# Side-chain swaps in a nanobody against a mussel C-type lectin

The surface this nanobody covered on C-type lectin superfamily 17 member A from Mytilus consisted of a helix bearing aromatic and aliphatic side chains, along with neighbouring loops that mixed hydrophobic and charged residues.

Target sequence: MGLIYAVLFAGLYITVSEGCIDGWVQHNDMCYFLSHDKATWYEALAVCSSVFGTLAEPSSADLQNFLVSQIPKNSSFPHQHFKYWIGISDVFKETHWMFISTQQLVSKTFWYPGEPNNNIATGLDNTDEDCVLFNWDGKGSWNDFSCTSRYLFICQKEDADVNVIG

Starting nanobody: QVQLVESGGGLVQAEGSLRLSCLVSGDPGNVYEWGWYRQAPGKQREFVARIIILGIIGYADSVRGRFTISKDNSKKTLYLQMGSLQPEDTAVYYCRLLNRYDYWGQGTQVTVSS

Structure prediction before any mutation:
Amino acid sequence: MGLIYAVLFAGLYITVSEGCIDGWVQHNDMCYFLSHDKATWYEALAVCSSVFGTLAEPSSADLQNFLVSQIPKNSSFPHQHFKYWIGISDVFKETHWMFISTQQLVSKTFWYPGEPNNNIATGLDNTDEDCVLFNWDGKGSWNDFSCTSRYLFICQKEDADVNVIG
Amino acid sequence: QVQLVESGGGLVQAEGSLRLSCLVSGDPGNVYEWGWYRQAPGKQREFVARIIILGIIGYADSVRGRFTISKDNSKKTLYLQMGSLQPEDTAVYYCRLLNRYDYWGQGTQVTVSS
């Protein structure tokens, strides 16, 4: 819950909402939502878009570490890690990993050792798009996986905008 | 039941243009991807162009700048406008529609002569 102000100006109310809405966590000028339901990568992208966001795009070690810190621990099975779709895929060009929001190649990567492998065992018909799962190892490492598989997901959006209420 | 029918293939001279169409019959529901793929003899099927959800478009590098994918929802038709065609573009072109199910058309032959 963010801090909300109301400022009167010439018969207009300006509300300034600070921080993220309930259920979202703040890091710098962005809000992040870790889903509770699983979806395909396509469905996850649509859900994030419906709230004016996108899938998370962890581009720095700082953001990597923050997102890992927000993931619930599996106290019953501590070696089983919750895995999340993020906004990186090769749907635009096979084997070229790009941020979905900008279609720019990802330059700083956090692959789990030996990844990406594009599920090499399926090389007979290489028409499946691959998408990136976050937290494969519990430390935020990335793994590539079929975009039609169902996993949790992380949305991102800019924190609350200044609203003008008349 | 969803079915896909490609049309518009044929023989064309190098540097020529061709427009492929893919008519969708049935109700596809919420579509993850509308796509064009191609397969030359002795090669694996390869990605050419796709429109995924939110209208996001991707192209293979080999066709970027020469081919344009589009769709007309009212006609339930996916298009591939192919320009500056080269002999290397010779292949069977397949329309793909991906939702919870993965649908493919039977393909249309494109042959580019020098």
């Amino acid at each position: 819950m963010g801090l909300i102000y109301a400022v009167l100006f010439a018969g207009l109310y300006i509300t300034v909402s600070e921080g993220c809405i309930d259920g979202w966590v703040q890091h710098n000028d962005m809000c992040y939502f870790l889903s509770h339901d699983k979806a395909t990568w396509y469905e996850a992208l649509a859900v994030c878009s419906s709230v004016f966001g996108t899938l998370a795009e962890p581009s720095s070690a700082d953001l990597q570490n923050f997102l890992v810190s927000q993931i619930p621990k599996n106290s019953s099975f501590p070696h089983q890690h919750f895995k999340y779709w993020i906004g990186i895929s090769d749907v635009f060009k096979e084997t070229h990993w790009m941020f979905i929001s900008t279609q720019q190649l990802v330059s700083k990567t956090f692959w789990y050792p030996g990844e990406p492998n594009n599920n090499i065992a399926t090389g007979l018909d290489n028409t499946d798009e691959d998408c990136v799962l976050f937290n494969w190892d519990g430390k935020g490492s990335w793994n590539d996986f079929s975009c039609t598989s169902r996993y949790l997901f992380i949305c991102q959006k800019e924190d609350a905008d200044v609203n003008v209420i008349g | 039941q969803v079915q896909l029918v490609e049309s518009g293939g044929g023989l064309v001279q190098a540097e020529g243009s061709l427009r492929l169409s893919c008519l969708v019959s049935g109700d596809p529901g919420n579509v993850y991807e509308w796509g064009w793929y191609r397969q030359a003899p002795g090669k694996q099927r390869e990605f050419v162009a796709r429109i995924i959800i939110l209208g996001i478009i991707g192209y293979a590098d080999s066709v970027r700048g020469r081919f344009t994918i589009s769709k007309d929802n009212s006609k339930k038709t996916l298009y591939l406008q192919m320009g500056s065609l080269q002999p290397e573009d010779t292949a069977v072109y397949y329309c793909r529609l991906l939702n919870r199910y993965d649908y493919w058309g039977q393909g249309t032959q494109v042959t580019v002569s020098s």

Every structure and outcome here came from computation, and none was measured. Numbering runs sequentially along each chain rather than following an antibody scheme. All swaps were in the binder, and each candidate was built on and compared with the running best, initially the starting nanobody.

## Y32→I

Binder Y32, in CDR1, lay against target T40, Y42 and E43 and hydrogen-bonded to E43. With isoleucine there, the candidate ranked far lower. It could not be placed reliably on the target, plausibly because isoleucine offers neither a broad ring nor a hydroxyl.

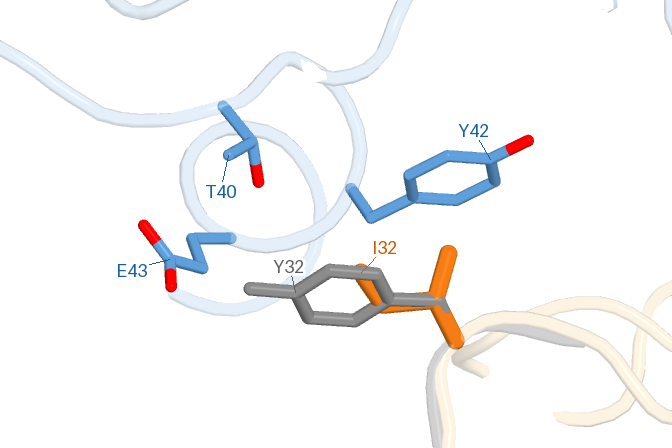
Y32→I laid onto the earlier pose, with the old side chain gray, the new one orange, and target T40, Y42 and E43 blue. These views use one predicted model apiece and draw its polar contacts as dashes; some don't hold up in repeat predictions, and the text doesn't count them.

## L98→M

In CDR3, binder L98 rested on target Y42. Methionine came out behind in the prediction, with no dependable binding geometry. A flexible chain may have fitted that ring less well than branched leucine.

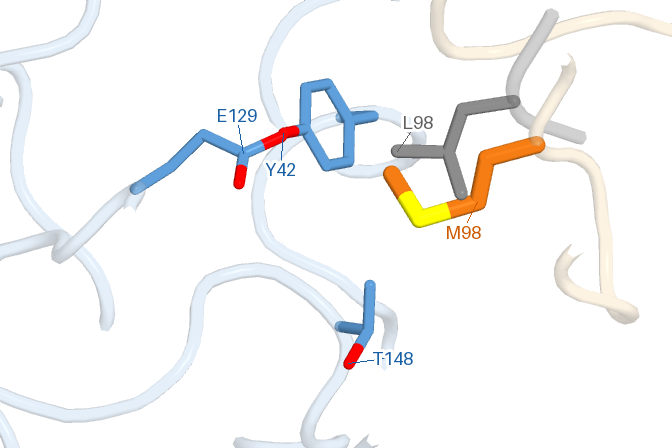
L98→M with target Y42, E129 and T148.

## E33→Q/I53→W/G58→I

Binder E33, in CDR1, sat near the like-charged target E129. In CDR2, I53 touched target Y42, L45 and A46, while G58 grazed F92. The triple swap was far inferior by the score, and its placement was uncertain. Added bulk in CDR2 could have crowded the interface, but the three effects could not be separated.

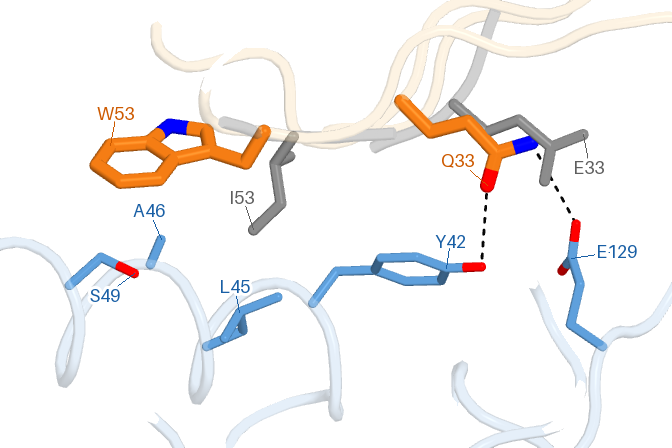
I53→W and E33→Q with target Y42, L45, A46, S49 and E129.

## I56→V

Binder I56, in CDR2, contacted the hydrophobic target pair F92 and I100. Shortening it to valine left the candidate ranking lower. No trustworthy complex emerged, and the smaller side chain may have fallen short of that patch.

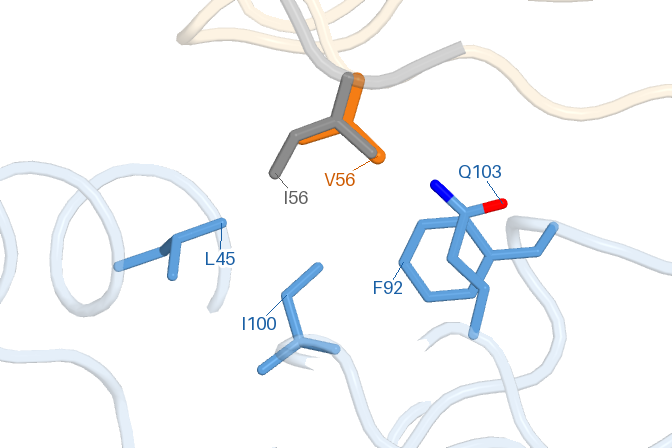
I56→V with target L45, F92, I100 and Q103.

## I52→V

The rings of target W41 and Y42 supported binder I52, also in CDR2. Valine was inferior by the score and left the docking unresolved. Losing a methyl group perhaps loosened a close fit.

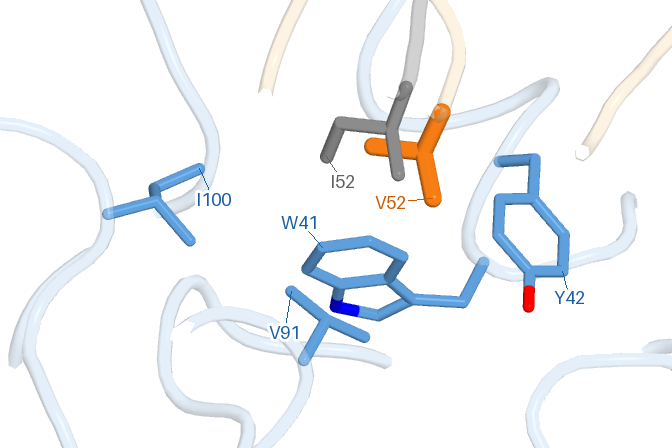
I52→V with target W41, Y42, V91 and I100.

## Y59→K

Binder Y59, in CDR2, shared a backbone-to-backbone hydrogen bond with target F92. Lysine ranked about level and was not kept. The bond persisted, as one might expect of a contact that uses no side-chain atoms.

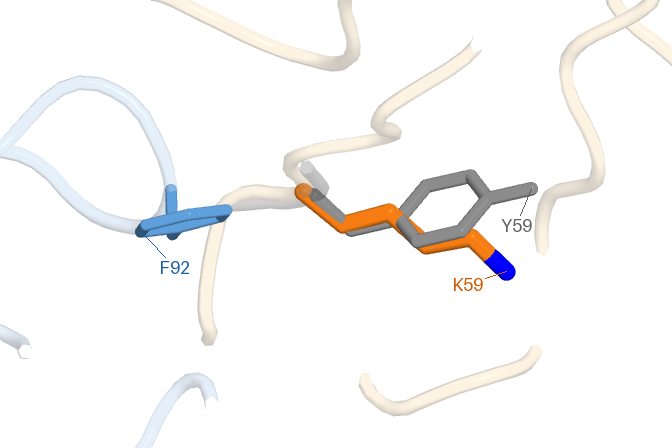
Y59→K beside target F92.

## Y32→W/L54→F/Y59→D

This candidate changed binder Y32, which covered target T40, Y42 and E43; CDR2 residue L54, which met target L45 and S49; and Y59, the backbone partner of target F92. It came out behind, without a convincing bound arrangement. The larger side chains or the new negative charge might have been responsible.

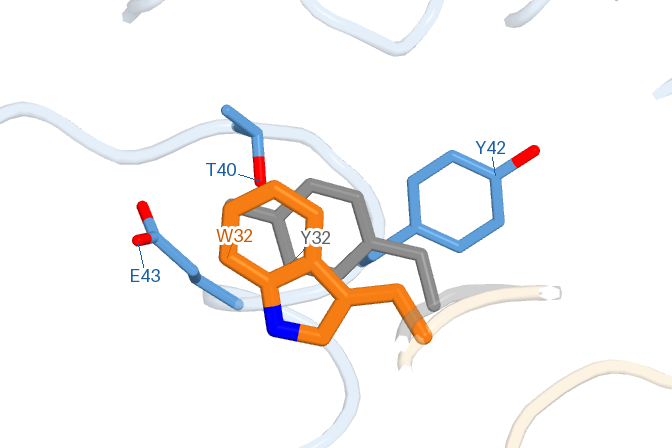
Y32→W with target T40, Y42 and E43.

## G58→E

Binder G58 made only glancing contact with target F92. The glutamate version ranked far lower and had no reliable position on the target. There may have been little room for a side chain against this loop, which would also fit the earlier candidate containing G58→I.

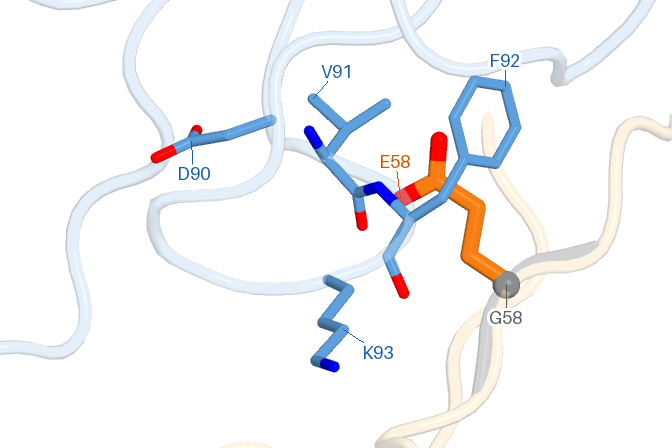
G58→E laid onto the earlier pose, with target D90, V91, F92 and K93.

## I56→Y

Tyrosine replaced binder I56, which had leaned on target F92 and I100. This candidate ranked far higher and became the running best.

Y56 kept both partners and also reached target L45, so the longer aromatic side chain probably helped by bridging the helix and loops. Elsewhere, binder I52 picked up target V91, binder I53 lost target L45, and binder framework residues R45 and W104 came away from target T127. The gain thus came with a rearrangement in which some contacts were given up.

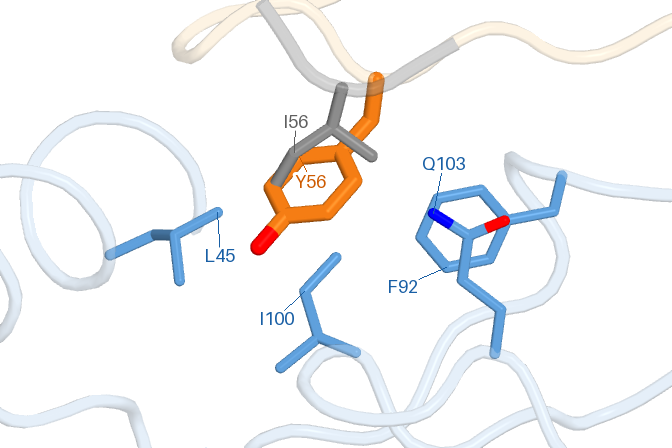
I56→Y with target L45, F92, I100 and Q103.

## I57→K

Next door in CDR2, binder I57 only brushed target F92. Lysine was about equal by the score and was not carried forward. It skimmed target F92 and Q103, suggesting a peripheral position that could tolerate a charge.

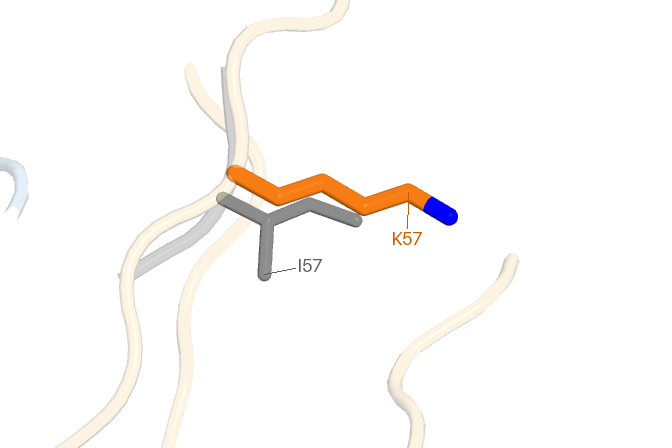
I57→K, with no target residue near enough to be drawn.

## I53→V

In the running best, binder I53 sat against target Y42. Valine came out roughly even, so isoleucine stayed. V53 touched both Y42 and L45 on the target, and the smaller branched side chain was apparently sufficient.

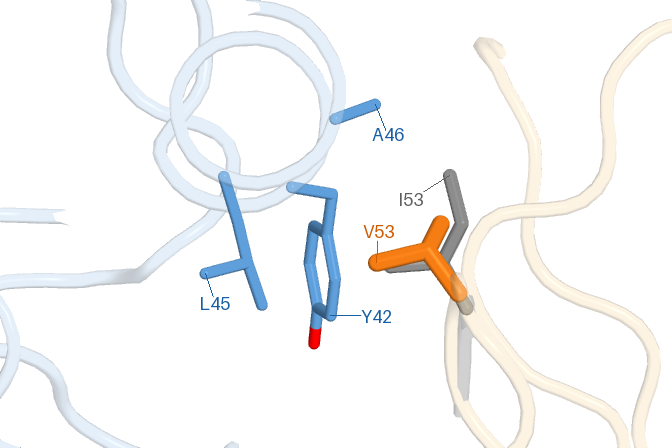
I53→V with target Y42, L45 and A46.

## Y32→G/I52→L/R100→S

Binder Y32 engaged target T40, Y42 and E43, and binder I52 met target W41, Y42 and V91, whereas CDR3 residue R100 had no consistent partner. Swapping all three put the candidate far behind, with no credible pose. Removing the tyrosine ring and altering the branching at 52 were both plausible causes, though neither was isolated.

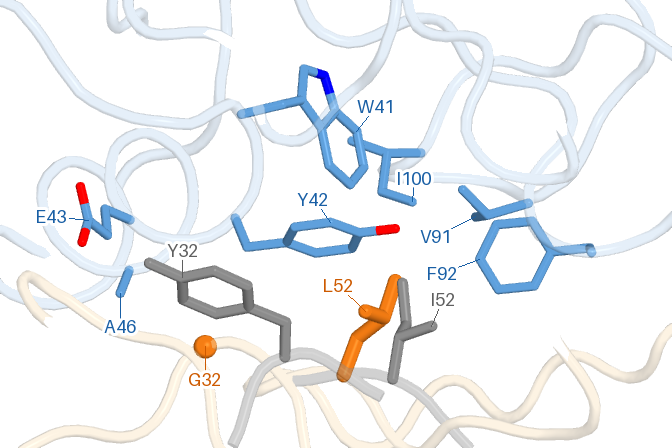
I52→L and Y32→G with target residues including W41, Y42, E43 and V91.

## I52→M

Binder I52, nestled among target W41, Y42 and V91, became methionine. The result was far inferior by the score, and its contacts could not be assigned with confidence. Together with the valine result, this suggested that the site favored the particular shape of isoleucine over hydrophobicity alone.

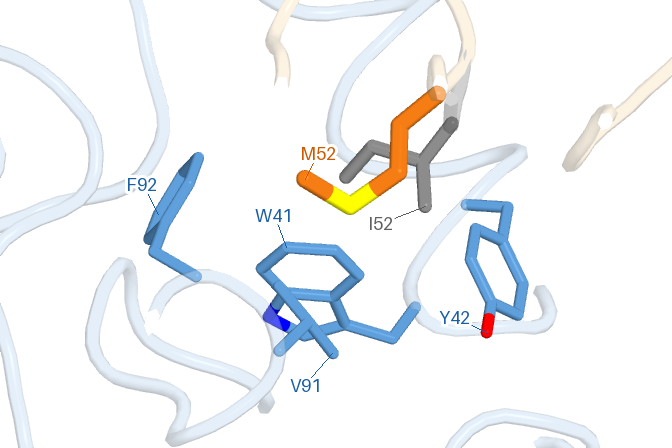
I52→M with target W41, Y42, V91 and F92.

## E33→A/I53→V/R100→D

Binder E33 still faced the acidic target E129, binder I53 touched target Y42, and binder R100 lacked a steady contact. The combination came out ahead and became the running best, adding all three swaps to Y56.

A33 barely reached target E129, and V53 contacted target Y42 and L45. D100 formed a salt bridge with target R150, although it also lay near the acidic target E43. Since I53→V alone had changed little, the gain probably came from relieved repulsion at 33, the new salt bridge, or both.

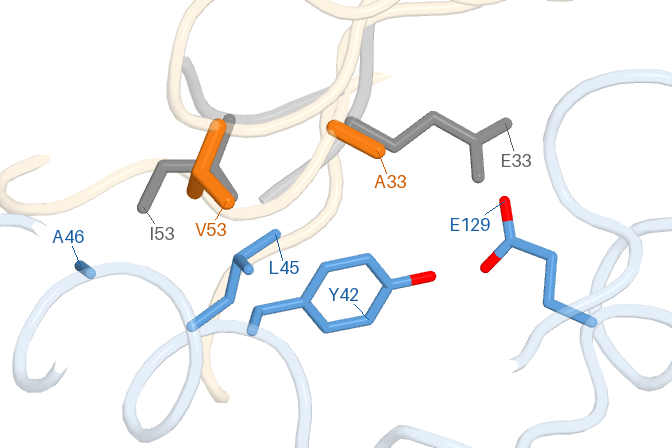
I53→V and E33→A with target Y42, L45, A46 and E129.

## A33→G/Y56→R/Y59→H

Binder A33 lightly touched target E129, Y56 spanned target L45, F92 and I100, and Y59 held the backbone bond to target F92. This candidate ranked far lower, and the prediction settled on no clear complex. Putting a charged arginine on the hydrophobic patch was a likely cost, but the other swaps may have contributed.

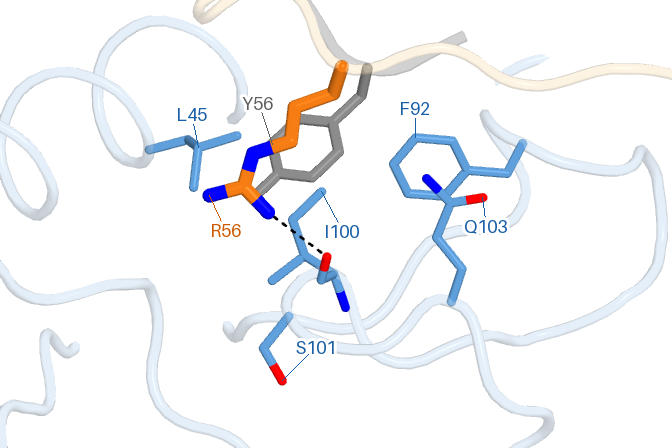
Y56→R with target L45, F92, I100, S101 and Q103.

## A33→S/V53→I/D100→Y

Before these swaps, binder A33 grazed target E129, V53 lay on target Y42 and L45, and D100 paired with target R150. The candidate fell far behind in the prediction.

S33 gained a hydrogen bond to target E129, and I53 added target A46 to its contacts. However, Y100 found no steady partner, and binder L98 lost target Y42. Losing the salt bridge and the CDR3 packing may have outweighed the additions, though no single swap could be blamed.

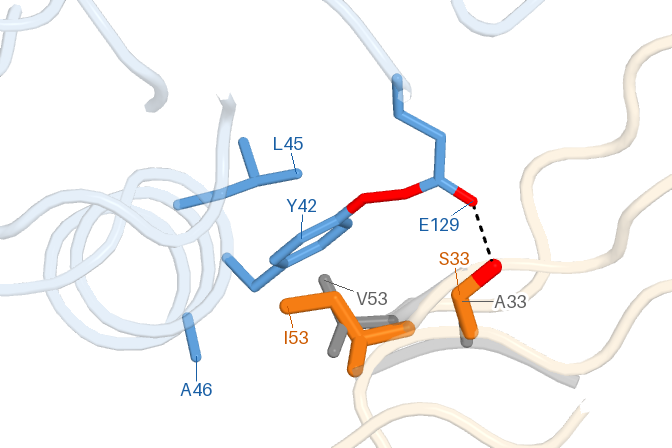
V53→I and A33→S with target Y42, L45, A46 and E129.

## Y32→R/R50→N/Y56→K

Binder R50, in CDR2, formed salt bridges with target E94 and E129 and hydrogen-bonded to the backbone of target V91. It was swapped together with Y32, on target T40, Y42 and E43, and Y56, on target L45, F92 and I100. By the score, the candidate was far inferior. No reliable interface appeared, perhaps because both aromatic contacts and a charge network were disturbed at once.

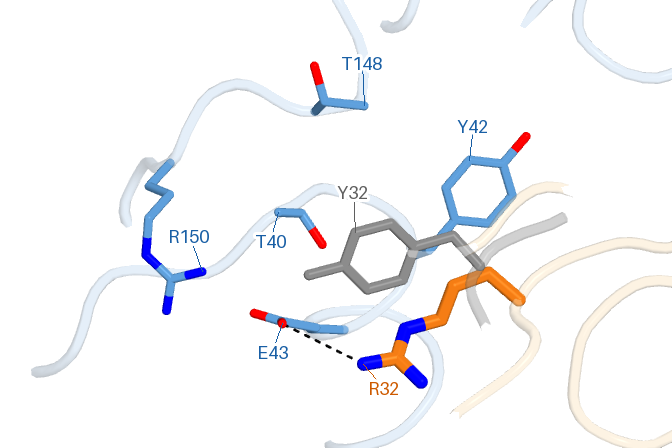
Y32→R with target T40, Y42, E43, T148 and R150.

## Y32→A

Alanine took the place of binder Y32, which had contacted target T40 and Y42 and hydrogen-bonded to E43. The candidate ranked far lower. A32 retained only target Y42, while binder R96 gained a salt bridge to target D128. That new pair apparently could not make up for the missing ring and hydroxyl.

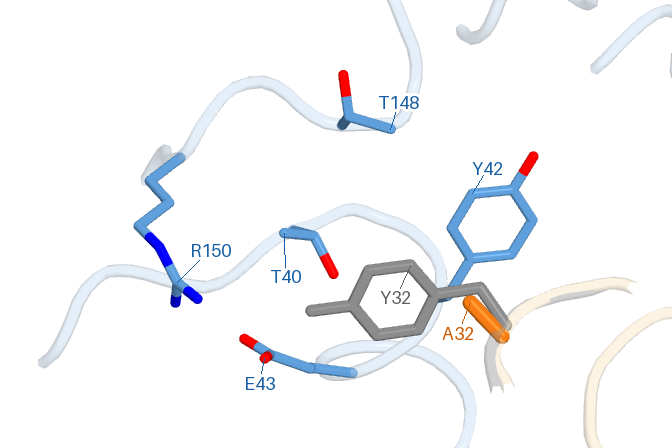
Y32→A with target T40, Y42, E43, T148 and R150.

## The final design: E33→A/I53→V/I56→Y/R100→D

The best design overall was: QVQLVESGGGLVQAEGSLRLSCLVSGDPGNVYAWGWYRQAPGKQREFVARIIVLGYIGYADSVRGRFTISKDNSKKTLYLQMGSLQPEDTAVYYCRLLNDYDYWGQGTQVTVSS

It ranked far higher than the starting nanobody. Its predicted interface was moderately confident, and whether it really binds is unknown.

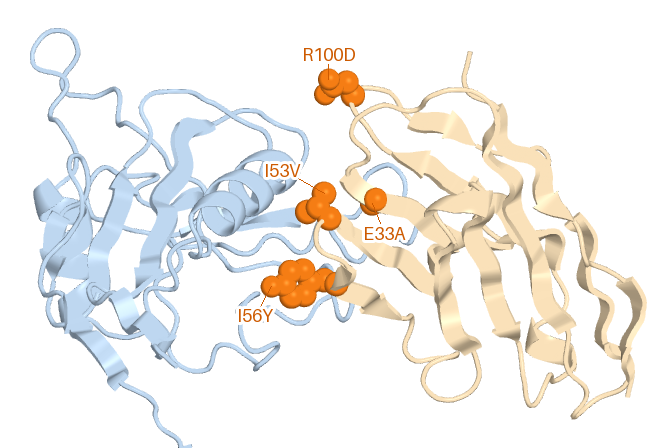
The whole final complex, with the target pale blue, the binder pale orange, and side chains that differ from the start as orange spheres.

## What this target wants from a binder

The predictions favored two binder tyrosines: Y32 against target T40, Y42 and E43, and Y56 across target L45, F92 and I100. They also preferred isoleucine at binder 52, against target W41 and Y42, and leucine over methionine at 98, against target Y42. Binder 53 accepted valine or isoleucine, while L54, never changed alone, covered target L45 and S49.

Around this core, the favored design largely complemented the target's charges, with binder R50 against target E94 and E129, a small neutral residue at binder 33, and binder D100 against target R150. That evidence came from combined swaps, so it was less certain. Binder positions 57 and 59 tolerated lysine without gain.

The predictions argued against glutamate at binder G58, reshaping I52, and trading Y32 for an aliphatic residue. Position 56 did worse when shortened, and both combinations that placed a positive charge there ranked far lower.